Mutations in a minibinder against a Streptomycetaceae alpha/beta hydrolase fold

The target is an alpha/beta hydrolase fold from Streptomycetaceae.

Target sequence: MGLRLLLCPMLDDRGSTFSSHQMTGLGVWDLTSNTTAWQALLGDRHGAADLPPYAAPARATDLSGLPPAYVEVGSAEMFRDEDVAYADAIWQAGGQAELHVWPGACHGFDGLAPRAALSRDAREARTRWRRRLLAQSGTGNRPGAGADGRHT

Starting binder sequence: GRITAEEIFEYVAEKDEGGELDNEEVLAYVDENDDEPADSPAMILMRLLLSVQVESLAGYNAEGLSEEDRADRREILREYVEAAFARAEEARR

The predicted pose of the binder on its target:
């Protein structure tokens, strides 16, 4: 099954969105942490104009043909804007994405407070989405790849 | 025992290349193979950093990449997993 579950994903090495700067010094993951992580990951390639999308997916100019995606992000984290933009770019390319922006949630909220009501709600929504998509897998909503041949 | 960065990297890389990368499965793999308590600061940080990278990889899967680009992506993944593990280990100190 070629489903993509994108939970507070780190997609854009450039750190230029409004939410990136809005959240500086706030929460678990901020612009400073993000810049440090991207620099560790990419070294001299960090921020390069020709960085490929398999290294930083926000740089992709063609999101057509990718598997259906579930995109979840908190409203109070730096990834908010880049994750919303990614889901929107999928739709513009004719793809399938479900987007949940959880109000007041910080980055990694499910891992930091797994027993909180919001975290339980988020896990339930992900489970329902995956279940719904698995029920559809034999209907032609498949990505162009993978081992998905099952029918219910 | 404690899970190693190499074990995490090998698991994630295999799933990524097979088109089966799933964040919840990666986190379950780590939890099943590491004796560190799930609520420790180190484990919380490890899961956070891995979730970020796993979700980033899933934003652009490996299908259709050249052999050279897949190797580059694999090395990028290795470097991130090693960095995430090192940061989590610092939190234990």
């Amino acid at each position: 099954m070629g489903l993509r579950l994108l939970l507070c994903p780190m997609l854009d090495d450039r750190g230029s969105t409004f939410s990136s700067h809005q959240m500086t010094g706030l929460g678990v993951w901020d612009l400073t942490s993000n810049t440090t992580a991207w620099q560790a990951l990419l070294g001299d390639r960090h921020g390069a104009a020709d960085l490929p999308p398999y290294a930083a997916p926000a740089r992709a100019t063609d999101l057509s043909g990718l598997p259906p995606a579930y995109v979840e992000v908190g409203s109070a984290e730096m990834f908010r804007d880049e994750d919303v933009a990614y889901a929107d770019a999928i739709w513009q390319a004719g793809g399938q994405a479900e987007l949940h922006v959880w109000p007041g949630a910080c980055h990694g909220f499910d891992g930091l407070a797994p027993r909180a009501a919001l975290s339980r709600d988020a896990r339930e929504a992900r489970t329902r989405w995956r279940r719904r998509l698995l029920a559809q897998s034999g209907t032609g909503n498949r990505p162009g790849a993978g081992a998905d041949g099952r029918h219910t | 025992g404690r899970i190693t960065a190499e074990e995490i990297f090998e698991y994630v890389a295999e799933k990524d290349e097979g088109g089966e990368l799933d964040n919840e499965e990666v986190l379950a793999y780590v939890d099943e193979n590491d004796d560190e308590p799930a609520d420790s600061p180190a484990m919380i940080l490890m899961r956070l950093l891995l979730s970020v990278q796993v979700e980033s990889l899933a934003g652009y899967n490996a299908e259709g990449l050249s052999e050279e680009d897949r190797a580059d992506r694999r090395e990028i993944l290795r470097e991130y997993v090693e960095a995430a593990f090192a940061r989590a280990e610092e939190a234990r100190r």

All structures and outcomes here come from computation, and none reflects a measured affinity.

What does the first trial, E63->R in a loop of the binder, do to the starting design?

Prediction: Binding is expected to stay about the same. Neither glutamate nor arginine keeps a steady contact with the target, which probably explains why reversing the charge matters so little. The starting design remains the reference, the best design so far, on which the next trial is built and judged.

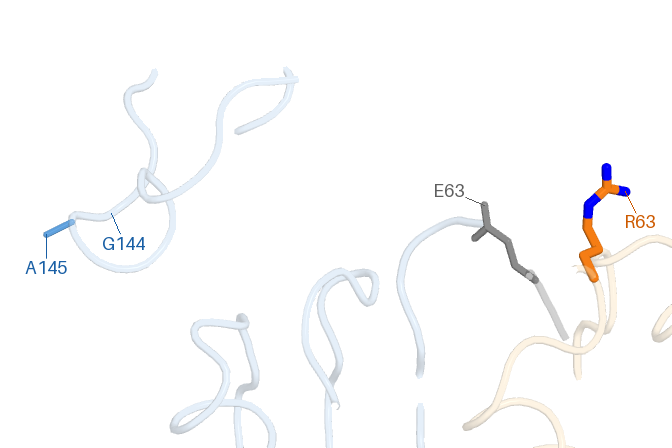
Binder mutation E63->R, with the old side chain in gray, the new one in orange and target residues G144 and A145 in blue. Throughout, dashed lines are the polar contacts of just the one model drawn; only those that persist from model to model count as bonds in the text.

How does the same charge reversal fare in the binder's helix 4, as E79->R?

Prediction: This mutation is predicted to strengthen binding. Glutamate only grazes target L41, whereas arginine rests against it, and binder Q53 now meets that leucine too. Arginine has a longer hydrocarbon stretch beneath its charged tip, which may cover a nonpolar neighbor better. R79 joins the reference.

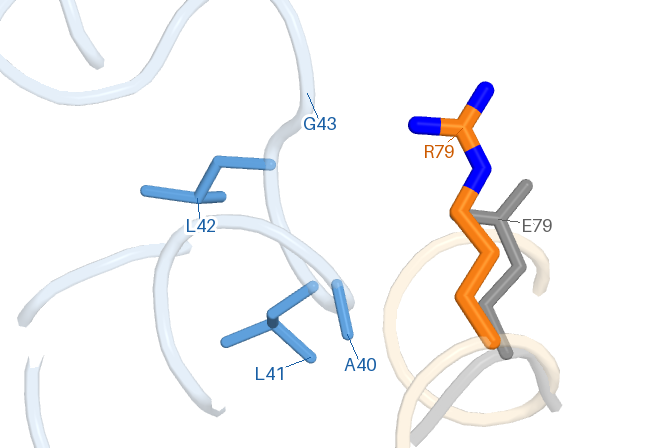
Binder mutation E79->R with target A40, L41, L42 and G43.

What happens with Y80->M, one position further along helix 4?

Prediction: The predicted effect is neutral. The tyrosine lies against target A37 and L41, while methionine keeps only L41. A flexible nonpolar chain seems an adequate substitute for the ring in this setting, and the reference keeps Y80.

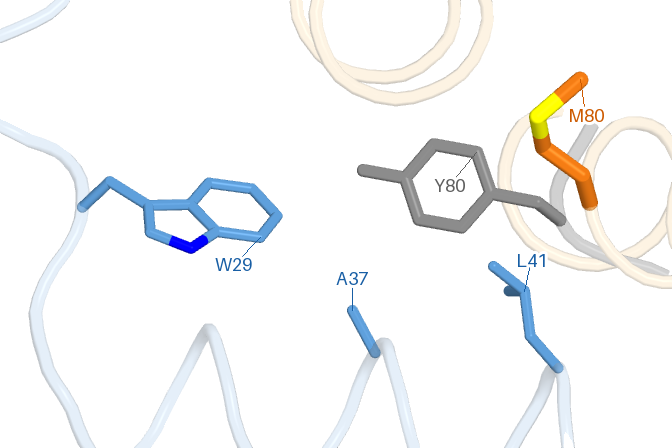
Binder mutation Y80->M with target W29, A37 and L41.

What comes of enlarging a helix 3 side chain through A58->Y?

Prediction: Little change in binding is expected. Alanine brushes target R4 and L6, and tyrosine, for all its size, only brushes R4. The binder shifts, so that its E55 leaves target P9 and its R73 loses a hydrogen bond to the backbone of target Y54. The mutation is not kept.

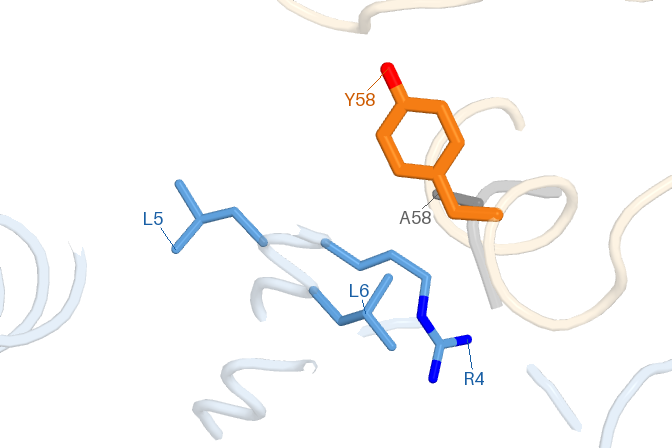
Binder mutation A58->Y with target R4, L5 and L6.

How does the complex respond to an aromatic ring in helix 4, with R79->F?

Prediction: The mutation is predicted to destabilize the complex severely. Arginine sits against target L41, but with phenylalanine the binder cannot be placed reliably, so there are no new contacts to interpret. Nonpolar bulk alone is apparently no substitute for arginine's long, flexible chain and polar tip. R79 stays.

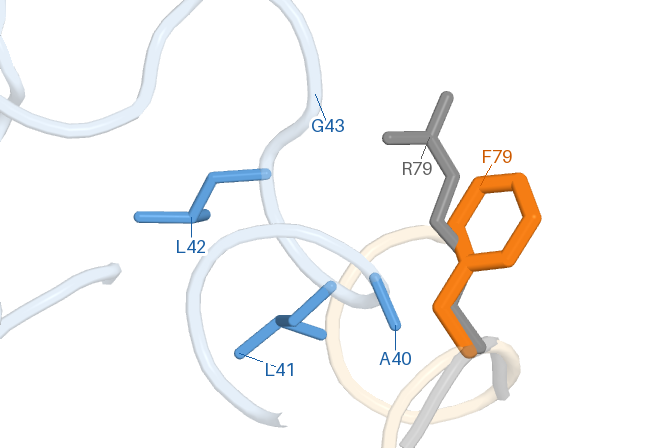
Binder mutation R79->F with target A40, L41, L42 and G43.

What is the effect of D72->H, earlier in the same helix?

Prediction: This variant is expected to be a weaker binder. The aspartate forms a salt bridge with target R45, and both leans on and hydrogen-bonds to target Y54. Histidine lacks the negative charge that pairs with R45, a plausible cause, although the variant's position on the target is too uncertain to confirm it. The reference retains D72.

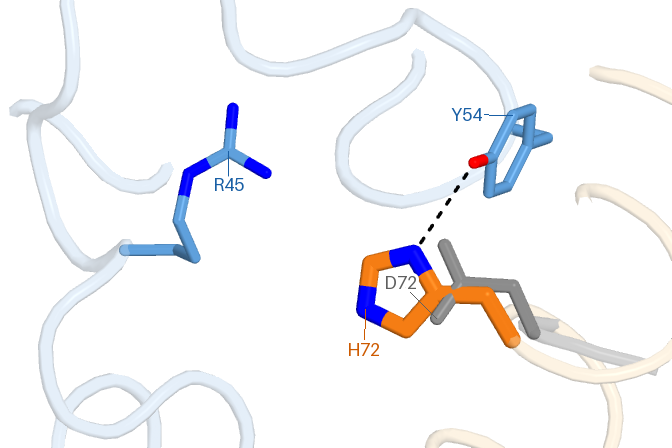
Binder mutation D72->H with target R45 and Y54.

What if L49->E puts a charge into helix 3?

Prediction: Predicted binding is roughly unchanged. Leucine's contact with target W29 gives way to a hydrogen bond from glutamate to target H107, and the binder moves. Its E24 gains a salt bridge with target R130 and its R87 reaches W29, while its Q53 leaves target L41 and its E55 loses target P9 and a hydrogen bond to the target's L7 backbone. These gains and losses may cancel. L49 is retained.

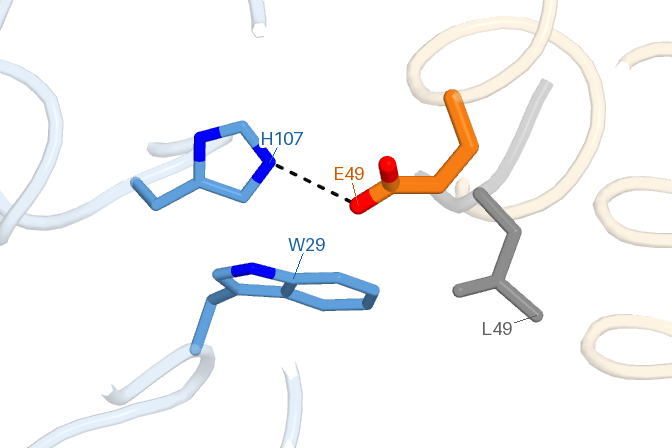
Binder mutation L49->E with target W29 and H107.

And what does L49->F do at that position?

Prediction: It is predicted neither to improve nor to impair binding. Phenylalanine meets target W29, as leucine does. Elsewhere, the backbone of binder G19 hydrogen-bonds to target R4, binder E24 pairs with target R130, and binder E55 trades target P9 for L5. This brings no clear advantage, so the reference is unchanged.

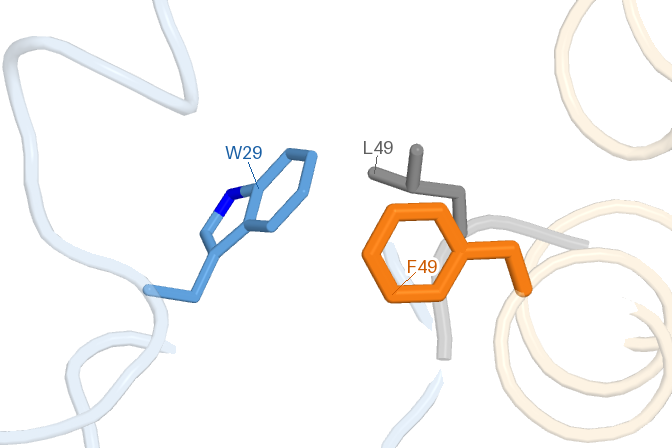
Binder mutation L49->F with target W29.

Does shortening a polar side chain in helix 3, Q53->S, make a difference?

Prediction: The variant is expected to bind about as well as the reference. Glutamine lies against target L41, which serine hardly reaches. That contact seems to contribute little, perhaps because helix 4 also covers the leucine. Q53 remains.

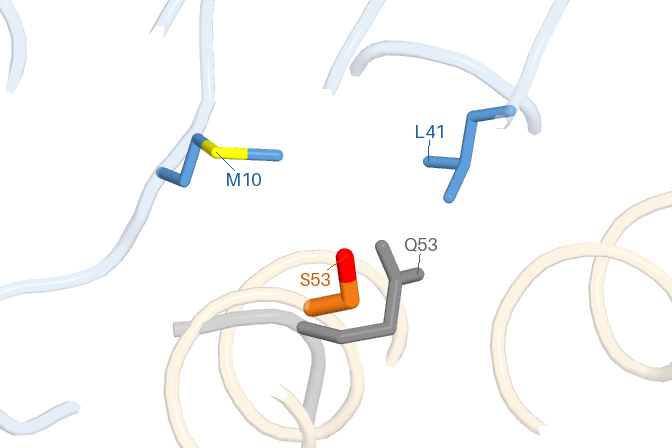
Binder mutation Q53->S with target M10 and L41.

What follows when helix 3 takes two mutations together, L49->W/G59->A?

Prediction: The pair is predicted to stabilize the complex. Tryptophan keeps leucine's contact with target W29 and extends to target A37. Alanine preserves glycine's backbone hydrogen bond to target Y86 and also nestles against target L6, P57 and Y86. Both add nonpolar surface, and alanine generally suits a helix better than glycine, but this trial cannot divide the credit. Both enter the reference.

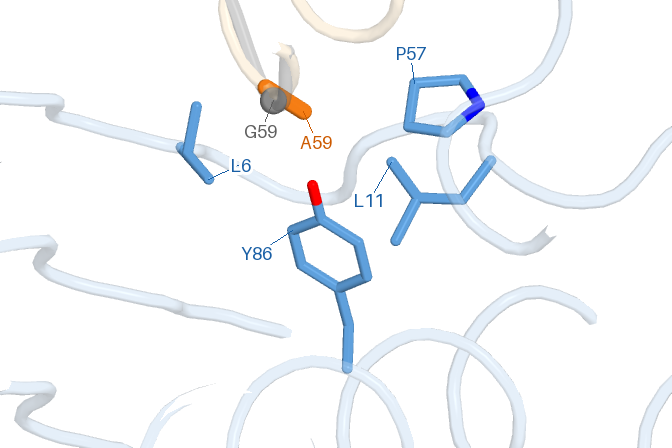
Binder mutation G59->A with target L6, L11, P57 and Y86.

How does W49->V compare with this new reference?

Prediction: The predicted effect is negative. Tryptophan spans target W29 and A37, whereas the short, branched valine only skims W29. Binder Q53 also loses its contact with target L41. The reach of the large ring appears to matter, and W49 is kept.

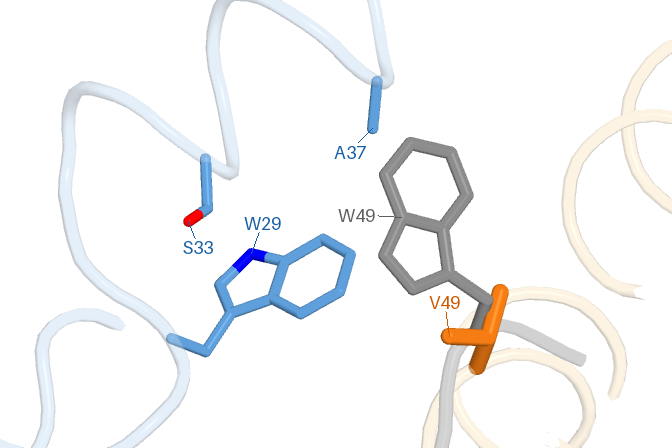
Binder mutation W49->V with target W29, S33 and A37.

What about G19->V, in a loop nearer the binder's N-terminus?

Prediction: No appreciable change in binding is predicted. Glycine makes only glancing contact with target M1, and valine does the same with target M1 and G2. The added side chain seems to find nothing to settle against, and it is not carried forward.

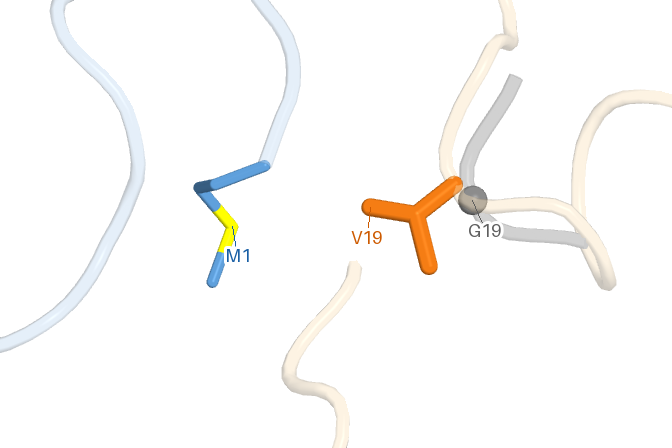
Binder mutation G19->V with target M1.

What does Y80->M do in a binder that now carries W49 and A59?

Prediction: This time it is predicted to improve binding. Tyrosine and methionine both touch target L41. Meanwhile, binder E55 loses its contact with target L6 and its hydrogen bond to the target's L7 backbone, and binder A59 no longer presses against target Y86, so the contacts do not explain the gain. The same mutation is neutral in the earlier trial, which suggests that its value depends on the rest of the binder. M80 joins the reference.

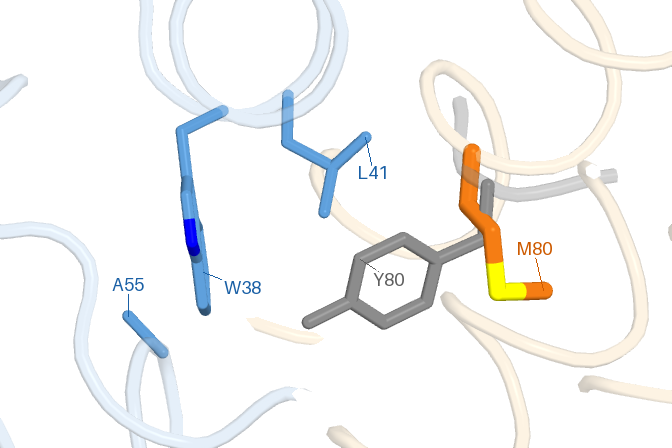
Binder mutation Y80->M with target W38, L41 and A55.

How does N61->P, in the loop after helix 3, affect the design?

Prediction: The result is expected to be a stronger binder. Asparagine scarcely reaches target R4, while proline fits against target R4 and L66. Binder A59 settles back against target Y86 and binder Y60 gains target P57 and A60, although binder S56 loses its packing against target M10. Proline restricts the backbone, so it may hold the loop in a useful shape as well as supplying a nonpolar ring. P61 is carried forward.

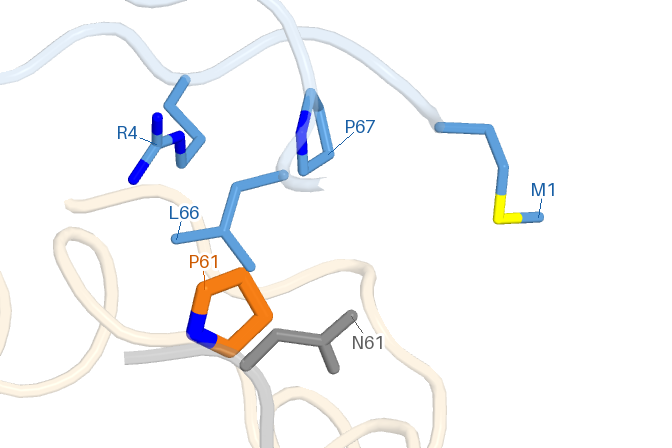
Binder mutation N61->P with target M1, R4, L66 and P67.

What happens when D72->T places a small, uncharged residue in helix 4?

Prediction: The mutation is predicted to weaken binding. Threonine still touches target Y54, but aspartate's hydrogen bond to that tyrosine and its salt bridge with target R45 are gone. Binder S56 regains its packing against target M10 without making up the difference. Together with the histidine trial, this points to a need for the carboxylate, and D72 stays.

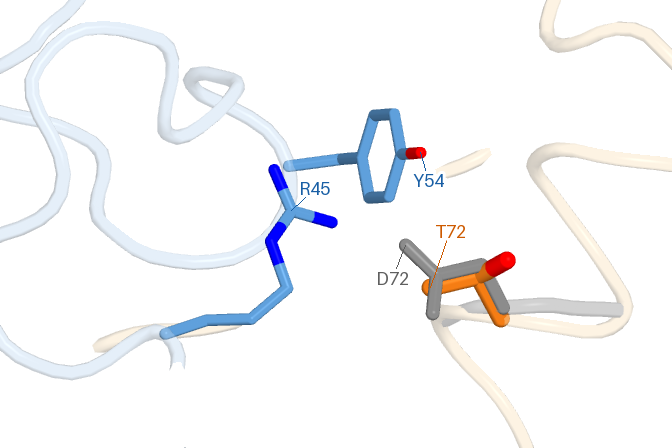
Binder mutation D72->T with target R45 and Y54.

How does a smaller aromatic ring, W49->F, perform in helix 3?

Prediction: It is predicted to impair binding. In the current reference, tryptophan lies across target W29, T36 and A37, whereas phenylalanine reaches only W29. Being aromatic is apparently not enough, and tryptophan's advantage may lie in extending to the target helix that carries T36 and A37. The reference keeps W49.

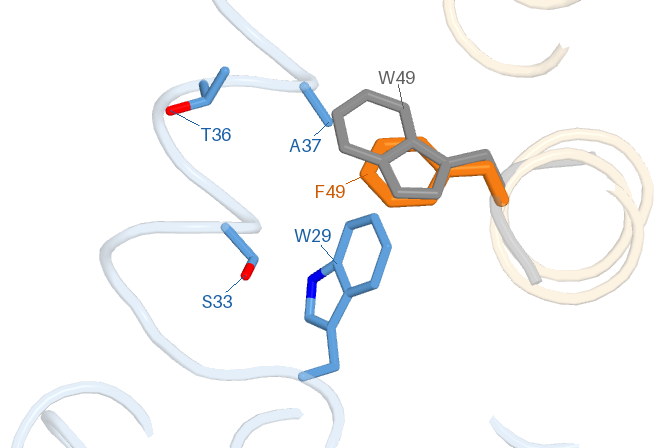
Binder mutation W49->F with target W29, S33, T36 and A37.

And how does a polar amide, W49->N, perform there?

Prediction: The predicted effect is strongly negative. Asparagine gives up tryptophan's contacts with target T36 and A37 and only just reaches target W29. Polarity alone is an unlikely explanation, since glutamate matches leucine in an earlier reference. More likely, asparagine removes a broad contact surface and offers nothing in return. W49 stays.

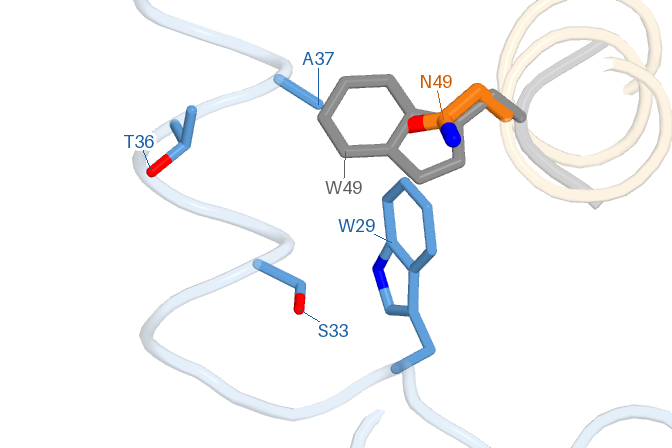
Binder mutation W49->N with target W29, S33, T36 and A37.

Which design ranks highest overall?

It is the variant carrying L49->W/G59->A/N61->P/E79->R/Y80->M. It is expected to be a far stronger binder than the starting design, and its interface is modelled with confidence.

Final binder sequence: GRITAEEIFEYVAEKDEGGELDNEEVLAYVDENDDEPADSPAMILMRLWLSVQVESLAAYPAEGLSEEDRADRREILRRMVEAAFARAEEARR

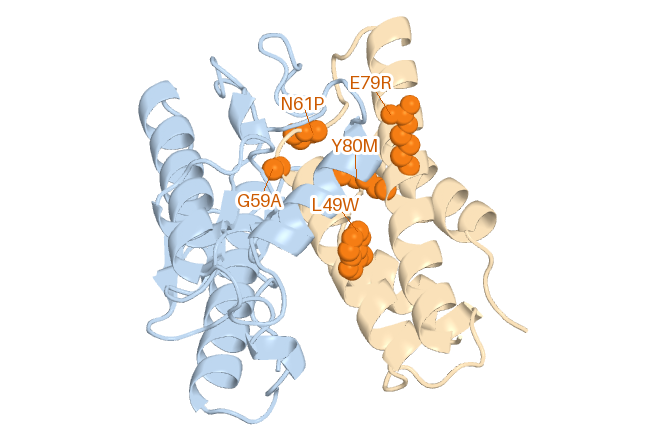
The whole final complex, with the target in pale blue, the binder in pale orange and the side chains that differ from the start as orange spheres.

What does this target want from a binder?

In helix 3, the predictions favor tryptophan at binder position 49, broad enough to span target W29, T36 and A37. Beside it, the nonpolar binder residues L48 and V52 together cover target V28, W29, M10, F79 and H107, while binder E55 and S56 hydrogen-bond to the target backbone at L7 and M10. Where this helix ends and the loop begins, compact nonpolar side chains are favored: alanine at 59, tested only together with W49, and proline at 61, against target R4 and L66. Between them, binder Y60 lies on a largely nonpolar target patch that includes P53, Y54 and P57.

In helix 4, the predictions favor aspartate at binder position 72, linking target R45 and Y54, with binder L65, D69 and R73 also gathered around that tyrosine. Target L41 is covered by binder I76, R79 and M80. The arginine also hydrogen-bonds to the leucine's backbone, and the methionine shows an advantage only once W49 and A59 are present.

The changes to avoid, according to the predictions, are shrinking binder W49, removing the carboxylate of D72 and replacing R79 with phenylalanine. The mutations tried at binder positions 19, 53, 58 and 63 make little predicted difference.